# An antibody Fv against a RelE/ParE family toxin

The surface this binder covers runs from the target's N-terminal tail, along a β-strand and onto the following helix, with a second strand alongside. It mixes exposed hydrophobic side chains with polar and charged ones. The target is a type II toxin-antitoxin system RelE/ParE family toxin from Bacteroidota, and the binder is an antibody Fv.

Target sequence: MADYAFLFVPIAANEYEEAFRWYEEKSVIAADGFIVAVQEAVNAVCTHPERYRNTYKNLRELTLKKYPFNLIYYIDELNKLIIIVSIYHHKRNPRRKYTKKR

Starting heavy and light chains: VH: QVQLVQSGSEVKKPGASVTVSCKASGYISRSSLIHWVRQAPGQGLEWIGWILPSRGVTNYGQKFEDRVSMTRETSISTAYMELRSLRSDDTAVYYCLTTDPLTFTQENYWGQGTLVTVSS VL: DIQMTQSPSTLSASVGDRVTITCRASQTVDIFLAWYQQKPGKAPNILIYKASTLHNGVPARFSGGGSGTEFTLTISGLQPDDFATYYCQQYNTLQWTFGQGTKVEIK

Predicted complex (target, then binder):
């Protein structure tokens, strides 16, 4: 199958860093696990872009293993790119993950 | 961690083209962008565009769209920037730089720069 | 296209001074604003990203502030090594824009 590359938009990269720092202050083990969970989710989406549910317009989402975050992305099919627009905590307002320019 | 080595300086006449190369040593992610930035003598920094070497996808600044082409080798270790229809105000140092898509910082790794001189 | 305007263009100061450089964006760039230092003949070095986060190894006398369209770089207690040109840069999108630069000169 075709291998997709990925790009984080700036706000998604910031959400990733903020979540990592939050776990890092609590537990190094939890922070390391969060990095692995994000990397596994990104790899899964790049391998199987259309497997995960389409929840809003052209956006799809995947829940991270063992962490209460979703990876939100869309597919640039022409360029075989996954555009990651958010790493979003389950307890936050879902509308915000779709409304900022990404 | 990553070092970018650019091709040597160039002297060109107006109307010609120039190609600057940028070779990465060390690990470069399939999702890393290579940006190109130039600086004319005594002037500020000007962004030209980027390429995603793994896919050959490009994004050019509006000022350069009609004259620039960015390409890469299939190994993704070397990127190229061609600027066509050169004018004297294209005289500048041309830099390549990369960022790591999975780091939490805005780390940039800059090439050493390539002086391109356009004169009659 | 997001335009970045720095002020002042040139600033004369003495060792020990506090200096402030401003950067204005033509439209919001949220917090996605970086500051760079450049010395003659060298590539720029990043100082600050996310408007106010110091890059690793940058002395604490550097600080950044602002969000949206207005940003500042402050150097508290200017040192001889700080006489250089400073650039702001927005990365709110993947199309980057630099400010025109501010040269900090010895008085």
């Amino acid at each position: 199958m075709a291998d997709y590359a990925f790009l984080f938009v700036p706000i998604a990269a910031n959400e990733y860093e903020e979540a990592f720092r939050w776990y890092e202050e609590k537990s190094v083990i939890a922070a390391d696990g969060f990095i692995v969970a994000v990397q596994e989710a990104v790899n899964a989406v790049c391998t199987h872009p259309e497997r995960y549910r389409n929840t809003y317009k052209n956006l799809r989402e995947l829940t991270l293993k063992k962490y209460p975050f979703n990876l939100i992305y869309y597919i640039d099919e022409l360029n075989k790119l996954i555009i990651i627009v958010s790493i979003y905590h389950h307890k936050r307002n879902p509308r915000r993950k779709y409304t900022k320019k990404r | 961690q990553v070092q970018l080595v650019q091709s040597g300086s160039e002297v060109k006449k107006p109307g010609a083209s120039v190609t600057v190369s940028c070779k990465a040593s060390g690990y470069i992610s399939r999702s890393s962008l290579i940006h190109w930035v130039r600086q004319a003598p005594g002037q500020g920094l000007e962004w030209i565009g980027w390429i995603l070497p793994s896919r050959g996808v490009t994004n050019y600044g509006q000022k350069f769209e009609d004259r620039v082409s960015m390409t890469r080798e299939t190994s993704i270790s070397t990127a190229y920037m061609e600027l066509r229809s050169l004018r004297s105000d294209d005289t500048a140092v041309y830099y390549c730089l990369t960022t790591d898509p999975l780091t939490f910082t805005q780390e940039n790794y800059w090439g050493q720069g390539t002086l391109v001189t356009v004169s009659s | 296209d997001i335009q970045m305007t720095q002020s002042p263009s040139t600033l004369s100061a003495s060792v020990g001074d506090r200096v402030t450089i401003t950067c204005r964006a033509s439209q919001t760039v949220d917090i996605f604003l970086a500051w760079y230092q450049q010395k003659p003949g060298k590539a720029p070095n990043i100082l600050i990203y996310k408007a106010s986060t110091l890059h690793n190894g940058v002395p604490a006398r550097f600080s950044g502030g602002g969000s949206g369209t207005e940003f500042t770089l402050t150097i508290s207690g200017l040192q001889p090594d700080d006489f250089a040109t400073y650039y702001c840069q927005q990365y709110n999108t993947l199309q980057w824009t630099f400010g025109q630069g501010t040269k900090v000169e010895i008085k």

All structures and binding outcomes here are computed, and none is measured. Residues are numbered sequentially along each chain, not by an antibody scheme. Binder residues are marked heavy or light, and the rest are the target's. Each variant is compared with the incumbent, the best design so far.

## 1. Heavy serine 31 to phenylalanine

Heavy Ser31, in CDR-H1, rests against Phe6 on the target's first strand. With phenylalanine in place, the binder is predicted to underperform the incumbent. The new ring still meets Phe6 but finds no other partner, so the site may have little use for extra bulk.

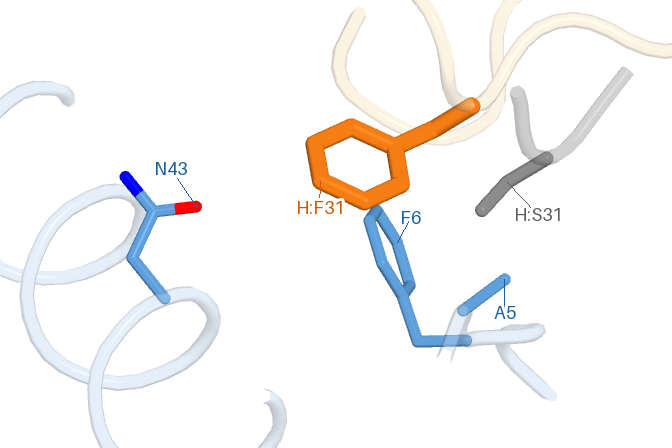
Heavy serine 31 to phenylalanine near target Ala5, Phe6 and Asn43, with the old side chain gray, the new one orange and target residues blue. The close-ups each come from a single predicted structure, whose polar contacts are dashed; the text follows the consensus of the predictions, so the two can differ.

## 2. Heavy valine 57 to glutamine

Heavy Val57, in CDR-H2, lies against Asn79 and Leu81. The glutamine variant is expected to be less able to bind. Glutamine only grazes Asn79 and Lys80 and loses Leu81, which suggests that a compact nonpolar group fits better than a flexible amide.

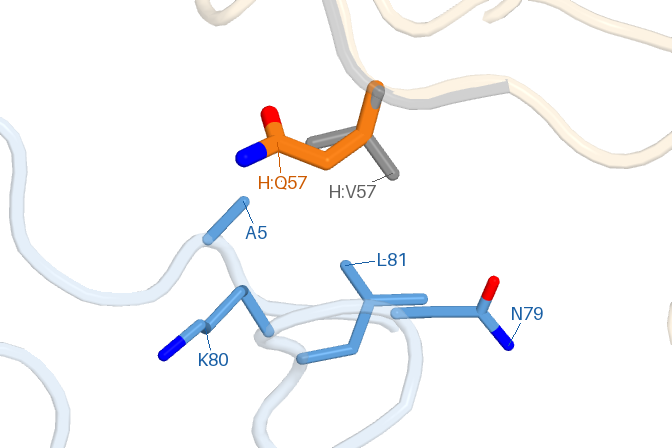
Heavy valine 57 to glutamine near target Asn79, Lys80 and Leu81, with the old binder laid onto the new pose.

## 3. Light phenylalanine 32 to valine

Light Phe32, in CDR-L1, covers Pro10, Ile11 and Asn14 on the helix. Valine here seems strongly unfavorable to predicted binding. The complex cannot be modelled reliably, so there are no new contacts to interpret. Presumably valine is too short to span this patch.

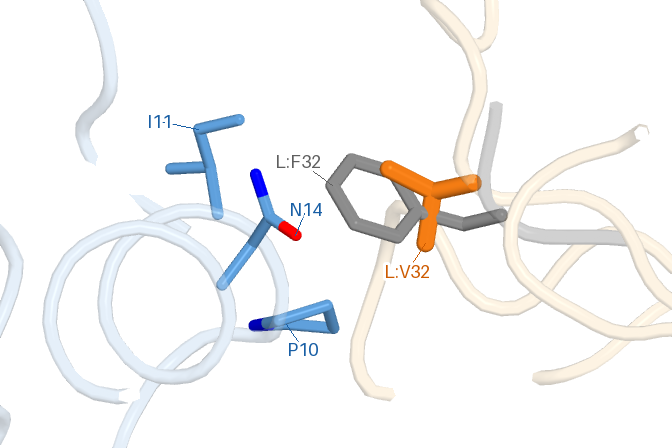
Light phenylalanine 32 to valine near target Pro10, Ile11 and Asn14.

## 4. Light phenylalanine 32 to serine

This mutation replaces the same ring, over Pro10, Ile11 and Asn14, with a small polar group. With serine in place, the modelled binder falls short of the incumbent. Its placement is again uncertain, but losing a broad hydrophobic face is the likely cost.

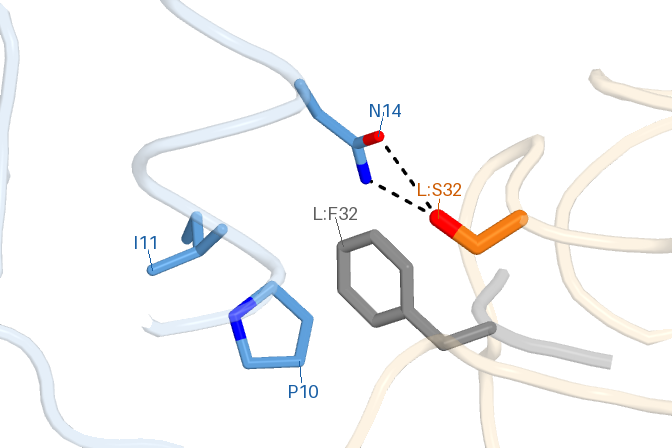
Light phenylalanine 32 to serine beside target Pro10, Ile11 and Asn14.

## 5. Light histidine 55 to glutamine

Light His55, in CDR-L2, has no persistent contact with the target. The glutamine variant is predicted to bind better and becomes the incumbent. Glutamine stays clear of the target too, so the contacts do not explain the gain.

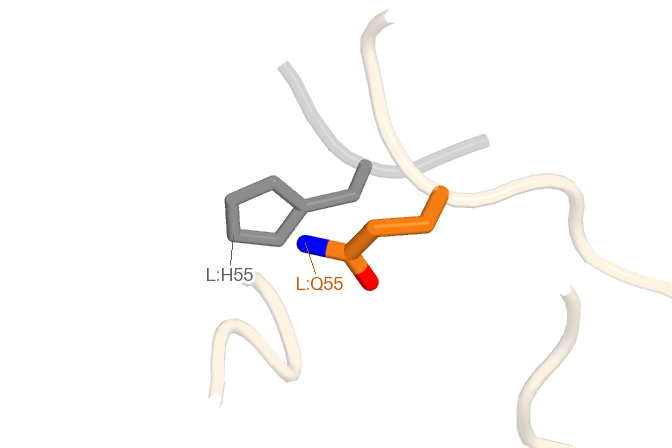
Light histidine 55 to glutamine, with no target residue close enough to draw.

## 6. Light isoleucine 31 to asparagine

Light Ile31, in CDR-L1, just brushes Asn14. In the model, asparagine is highly unfavorable to binding. It makes no lasting target contact, light Lys50 loses its hydrogen bond to Asn14, and light Tyr91 leaves Pro10. The isoleucine may help hold neighboring side chains against the helix.

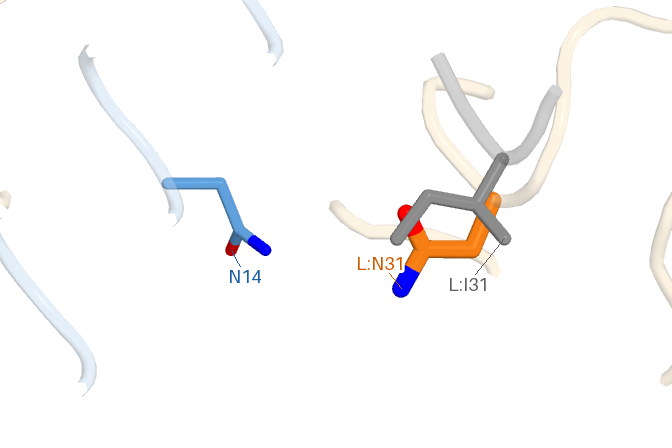
Light isoleucine 31 to asparagine near target Asn14.

## 7. Heavy serine 31 to methionine

Heavy Ser31, against Phe6, now gives way to a long, flexible side chain. With methionine in place, the binder is predicted to trail the incumbent badly. The Phe6 contact survives, but heavy Arg30 loses a hydrogen bond to Asn43. As with phenylalanine, a larger hydrophobic residue may crowd this part of the loop.

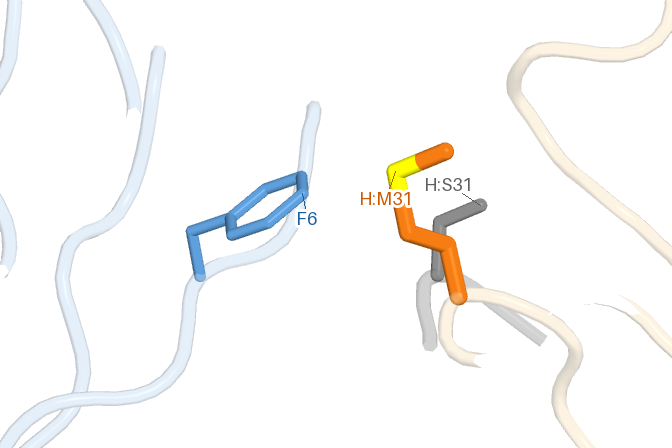
Heavy serine 31 to methionine beside target Phe6.

## 8. Light lysine 50 to arginine

Light Lys50, in CDR-L2, hydrogen-bonds to Asn14 and forms a salt bridge with Glu17. The arginine variant is expected to be far less able to bind. Both interactions persist, yet heavy Arg30 comes off Phe6 and heavy Leu102 off Tyr16. Accommodating the larger guanidinium group may shift the whole Fv at the heavy chain's expense.

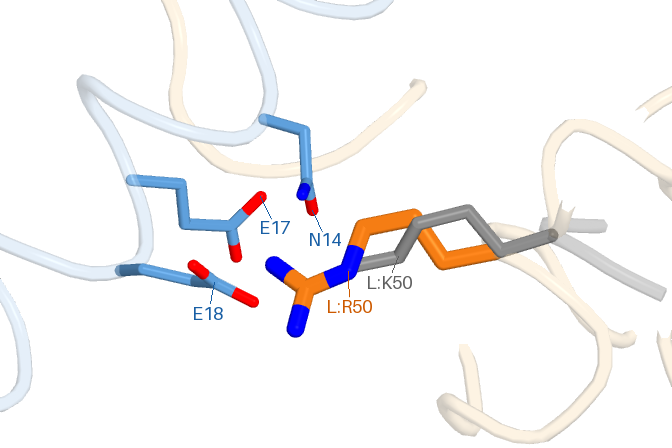
Light lysine 50 to arginine near target Asn14, Glu17 and Glu18.

## 9. Light phenylalanine 32 to isoleucine

Here the ring over Pro10, Ile11 and Asn14 becomes a branched aliphatic group. The mutation appears very unfavorable to computed binding. Isoleucine reaches only Asn14, and heavy Arg30 loses both Phe6 and its hydrogen bond to Asn43. Hydrophobicity without the ring's reach is apparently not enough.

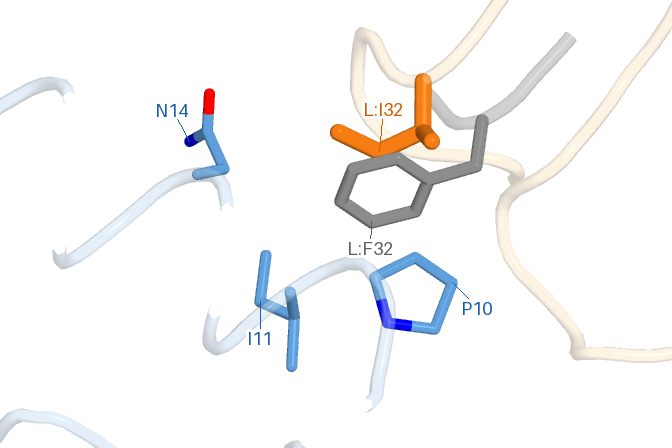
Light phenylalanine 32 to isoleucine near target Pro10, Ile11 and Asn14.

## 10. Heavy serine 54 to aspartate

Heavy Ser54, in CDR-H2, sits at the edge of contact with Ala5. With aspartate in place, the binder is predicted to outperform the incumbent, and the mutation is carried forward. Aspartate settles against Ala5 and heavy Arg30 gains a hydrogen bond to the Tyr4 backbone, although heavy Leu52 eases off Leu7. The carboxylate may help orient the arginine toward the target's tail.

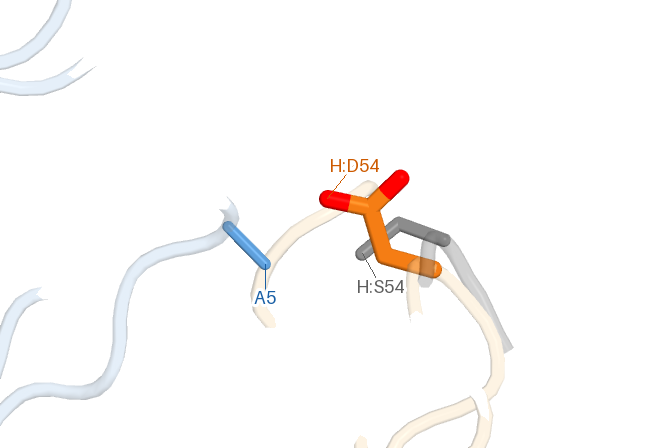
Heavy serine 54 to aspartate beside target Ala5.

## 11. Heavy leucine 52 to phenylalanine

Heavy Leu52, in CDR-H2, lightly touches Ala5, Phe6 and Leu81. The phenylalanine variant is modelled as much less able to bind. The ring sits firmly on Ala5, Leu7 and Leu81, but heavy Arg30 and heavy Ser31 both leave Phe6, and the hydrogen bond to the Tyr4 backbone disappears. The added bulk probably props CDR-H1 away from the strand.

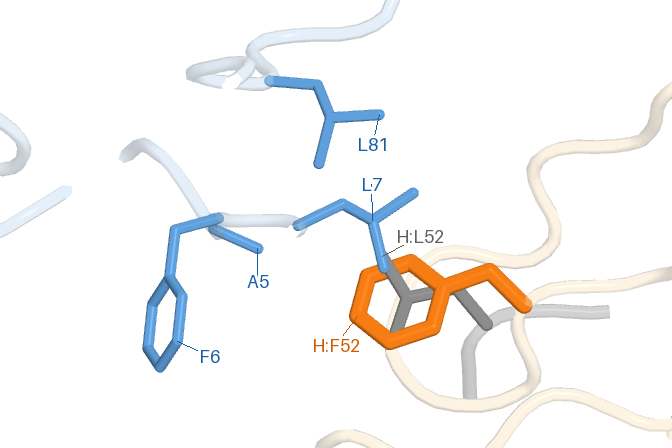
Heavy leucine 52 to phenylalanine among target Ala5, Phe6, Leu7 and Leu81.

## 12. Light leucine 94 to lysine

Light Leu94, in CDR-L3, leans on Leu7. Lysine here seems sharply unfavorable to predicted binding. It finds no stable partner, and a new hydrogen bond from light Tyr49 to Glu17 does not compensate. A charged side chain is probably a poor cover for the hydrophobic Leu7.

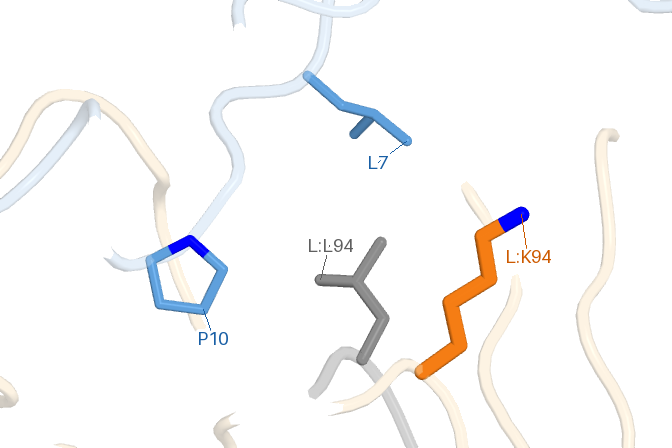
Light leucine 94 to lysine near target Leu7 and Pro10.

## 13. Light phenylalanine 32 to isoleucine, with heavy Asp54 present

This mutation returns in the updated incumbent, where light Phe32 still covers Pro10, Ile11 and Asn14. With isoleucine in place, the binder is predicted to underperform, though by less than before. Again only the Asn14 contact remains, which points to uncovering Pro10 and Ile11 as the recurring cost.

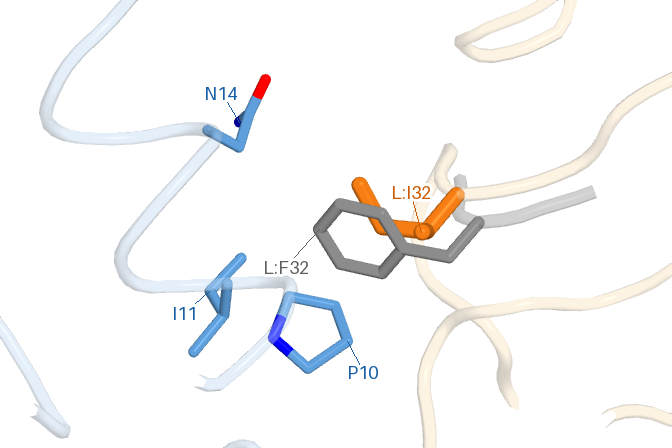
Light phenylalanine 32 to isoleucine beside target Pro10, Ile11 and Asn14.

## 14. Heavy arginine 55 to threonine

Heavy Arg55, in CDR-H2, lies along Asp3 and Ala5 and hydrogen-bonds to the Asp3 backbone. The threonine variant is expected to bind less well. Threonine keeps only Ala5, and heavy Asp54 slips off that residue while heavy Leu52 regains Leu7. The shorter side chain probably cannot reach the tail's backbone.

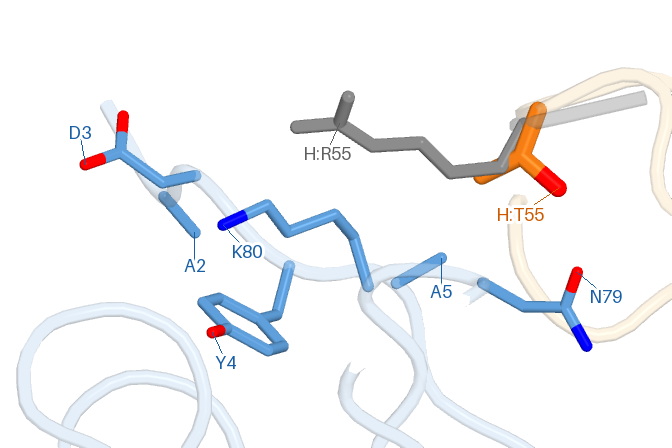
Heavy arginine 55 to threonine near target Asp3, Tyr4 and Ala5.

## 15. Heavy leucine 33 to alanine

Heavy Leu33, in CDR-H1, contacts Leu7. Alanine appears inconsequential for predicted binding, and the incumbent keeps its leucine. The contact is lost at no evident cost, perhaps because light Leu94 also covers Leu7.

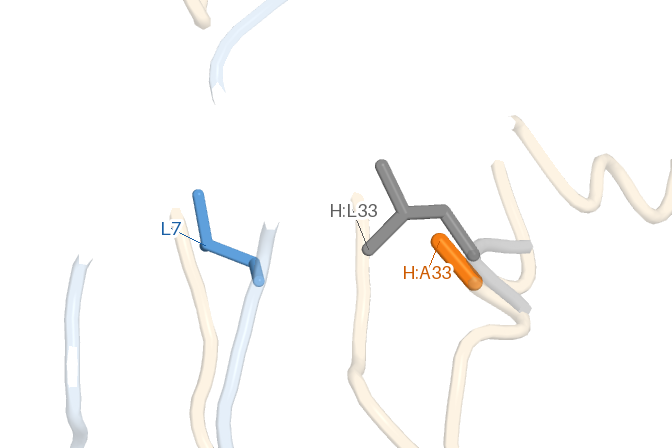
Heavy leucine 33 to alanine near target Leu7.

## 16. Heavy aspartate 54 to leucine

Heavy Asp54 sits against Ala5. With leucine in place, the modelled binder does worse than the incumbent. Leucine fails to hold Ala5, and heavy Arg30 loses its hydrogen bond to the Tyr4 backbone. That bond appears with aspartate but with neither serine nor leucine, supporting the idea that the carboxylate positions the arginine.

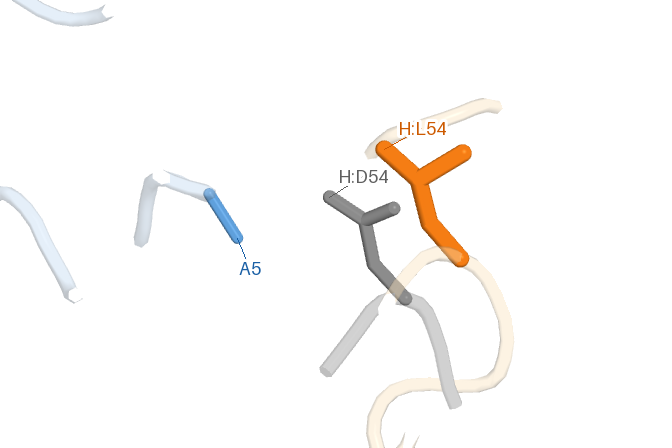
Heavy aspartate 54 to leucine near target Ala5.

## 17. Heavy arginine 55 to isoleucine

A purely hydrophobic residue replaces heavy Arg55, which touches Ala5 and bonds to the Asp3 backbone. The isoleucine variant is predicted to be less able to bind. Like threonine, it keeps Ala5 and loses Asp3, so the position seems to need a long hydrogen-bond donor.

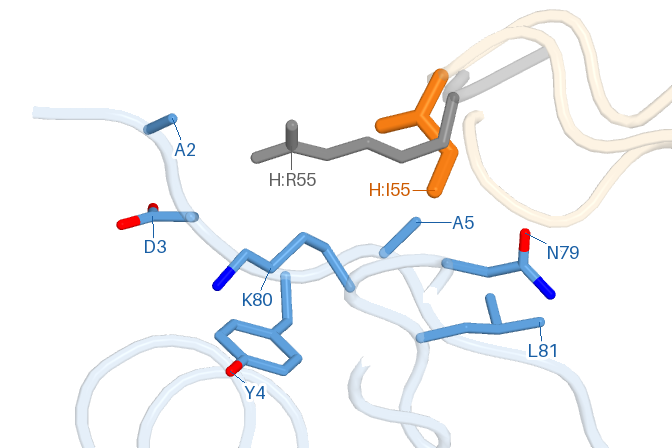
Heavy arginine 55 to isoleucine near target Asp3, Tyr4 and Ala5.

## 18. Heavy glutamine 106 to glycine

Heavy Gln106, in CDR-H3, makes no lasting contact with the target. Glycine seems favorable to predicted binding, and this variant becomes the incumbent. It adds no contact of its own. Greater backbone freedom might help the loop settle, but that is conjecture.

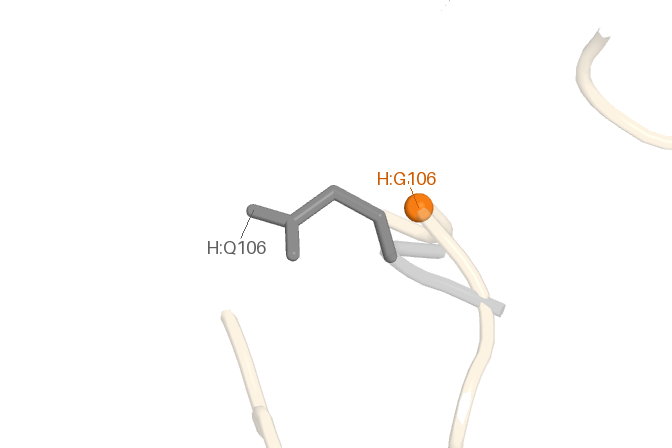
Heavy glutamine 106 to glycine, with no target residue near enough to show.

## The resulting design

The best design combines light histidine 55 to glutamine, heavy serine 54 to aspartate and heavy glutamine 106 to glycine. It is predicted to bind far better than the starting Fv, with a confidently modelled interface.

Final heavy and light chains: VH: QVQLVQSGSEVKKPGASVTVSCKASGYISRSSLIHWVRQAPGQGLEWIGWILPDRGVTNYGQKFEDRVSMTRETSISTAYMELRSLRSDDTAVYYCLTTDPLTFTGENYWGQGTLVTVSS VL: DIQMTQSPSTLSASVGDRVTITCRASQTVDIFLAWYQQKPGKAPNILIYKASTLQNGVPARFSGGGSGTEFTLTISGLQPDDFATYYCQQYNTLQWTFGQGTKVEIK

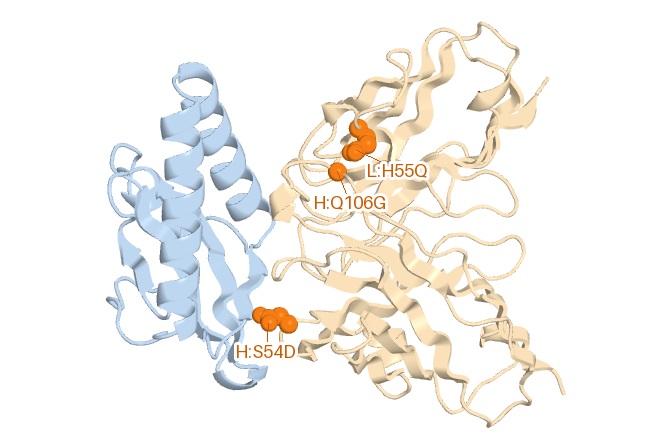
The whole final complex, with the target pale blue, the binder pale orange and side chains that differ from the start as orange spheres.

## What this target wants

On the helix, the predictions favor an aromatic ring at light 32 over Pro10, Ile11 and Asn14, with isoleucine beside it at light 31. Lysine is preferred to arginine at light 50, facing Asn14 and Glu17. Heavy Leu102 covers Phe8 and Tyr16, and heavy Phe104 covers Tyr16, Glu17 and Phe20, though neither binder position was varied.

On the strands and tail, the predictions favor leucine at light 94 against Leu7, valine at heavy 57 against Asn79, and a small residue at heavy 31 against Phe6. Heavy Arg55 and heavy Arg30 hydrogen-bond to the backbone of Asp3 and Tyr4, respectively, the latter apparently helped by heavy Asp54. Heavy 33 tolerates alanine. Away from direct contact, glutamine at light 55 and glycine at heavy 106 are favored for reasons the contacts leave open.

The models argue against bulk at heavy 31 or 52, lysine facing Leu7, giving up the ring at light 32 and shortening heavy 55. Even a mutation that keeps or adds local contacts can lower predicted binding when contacts elsewhere give way.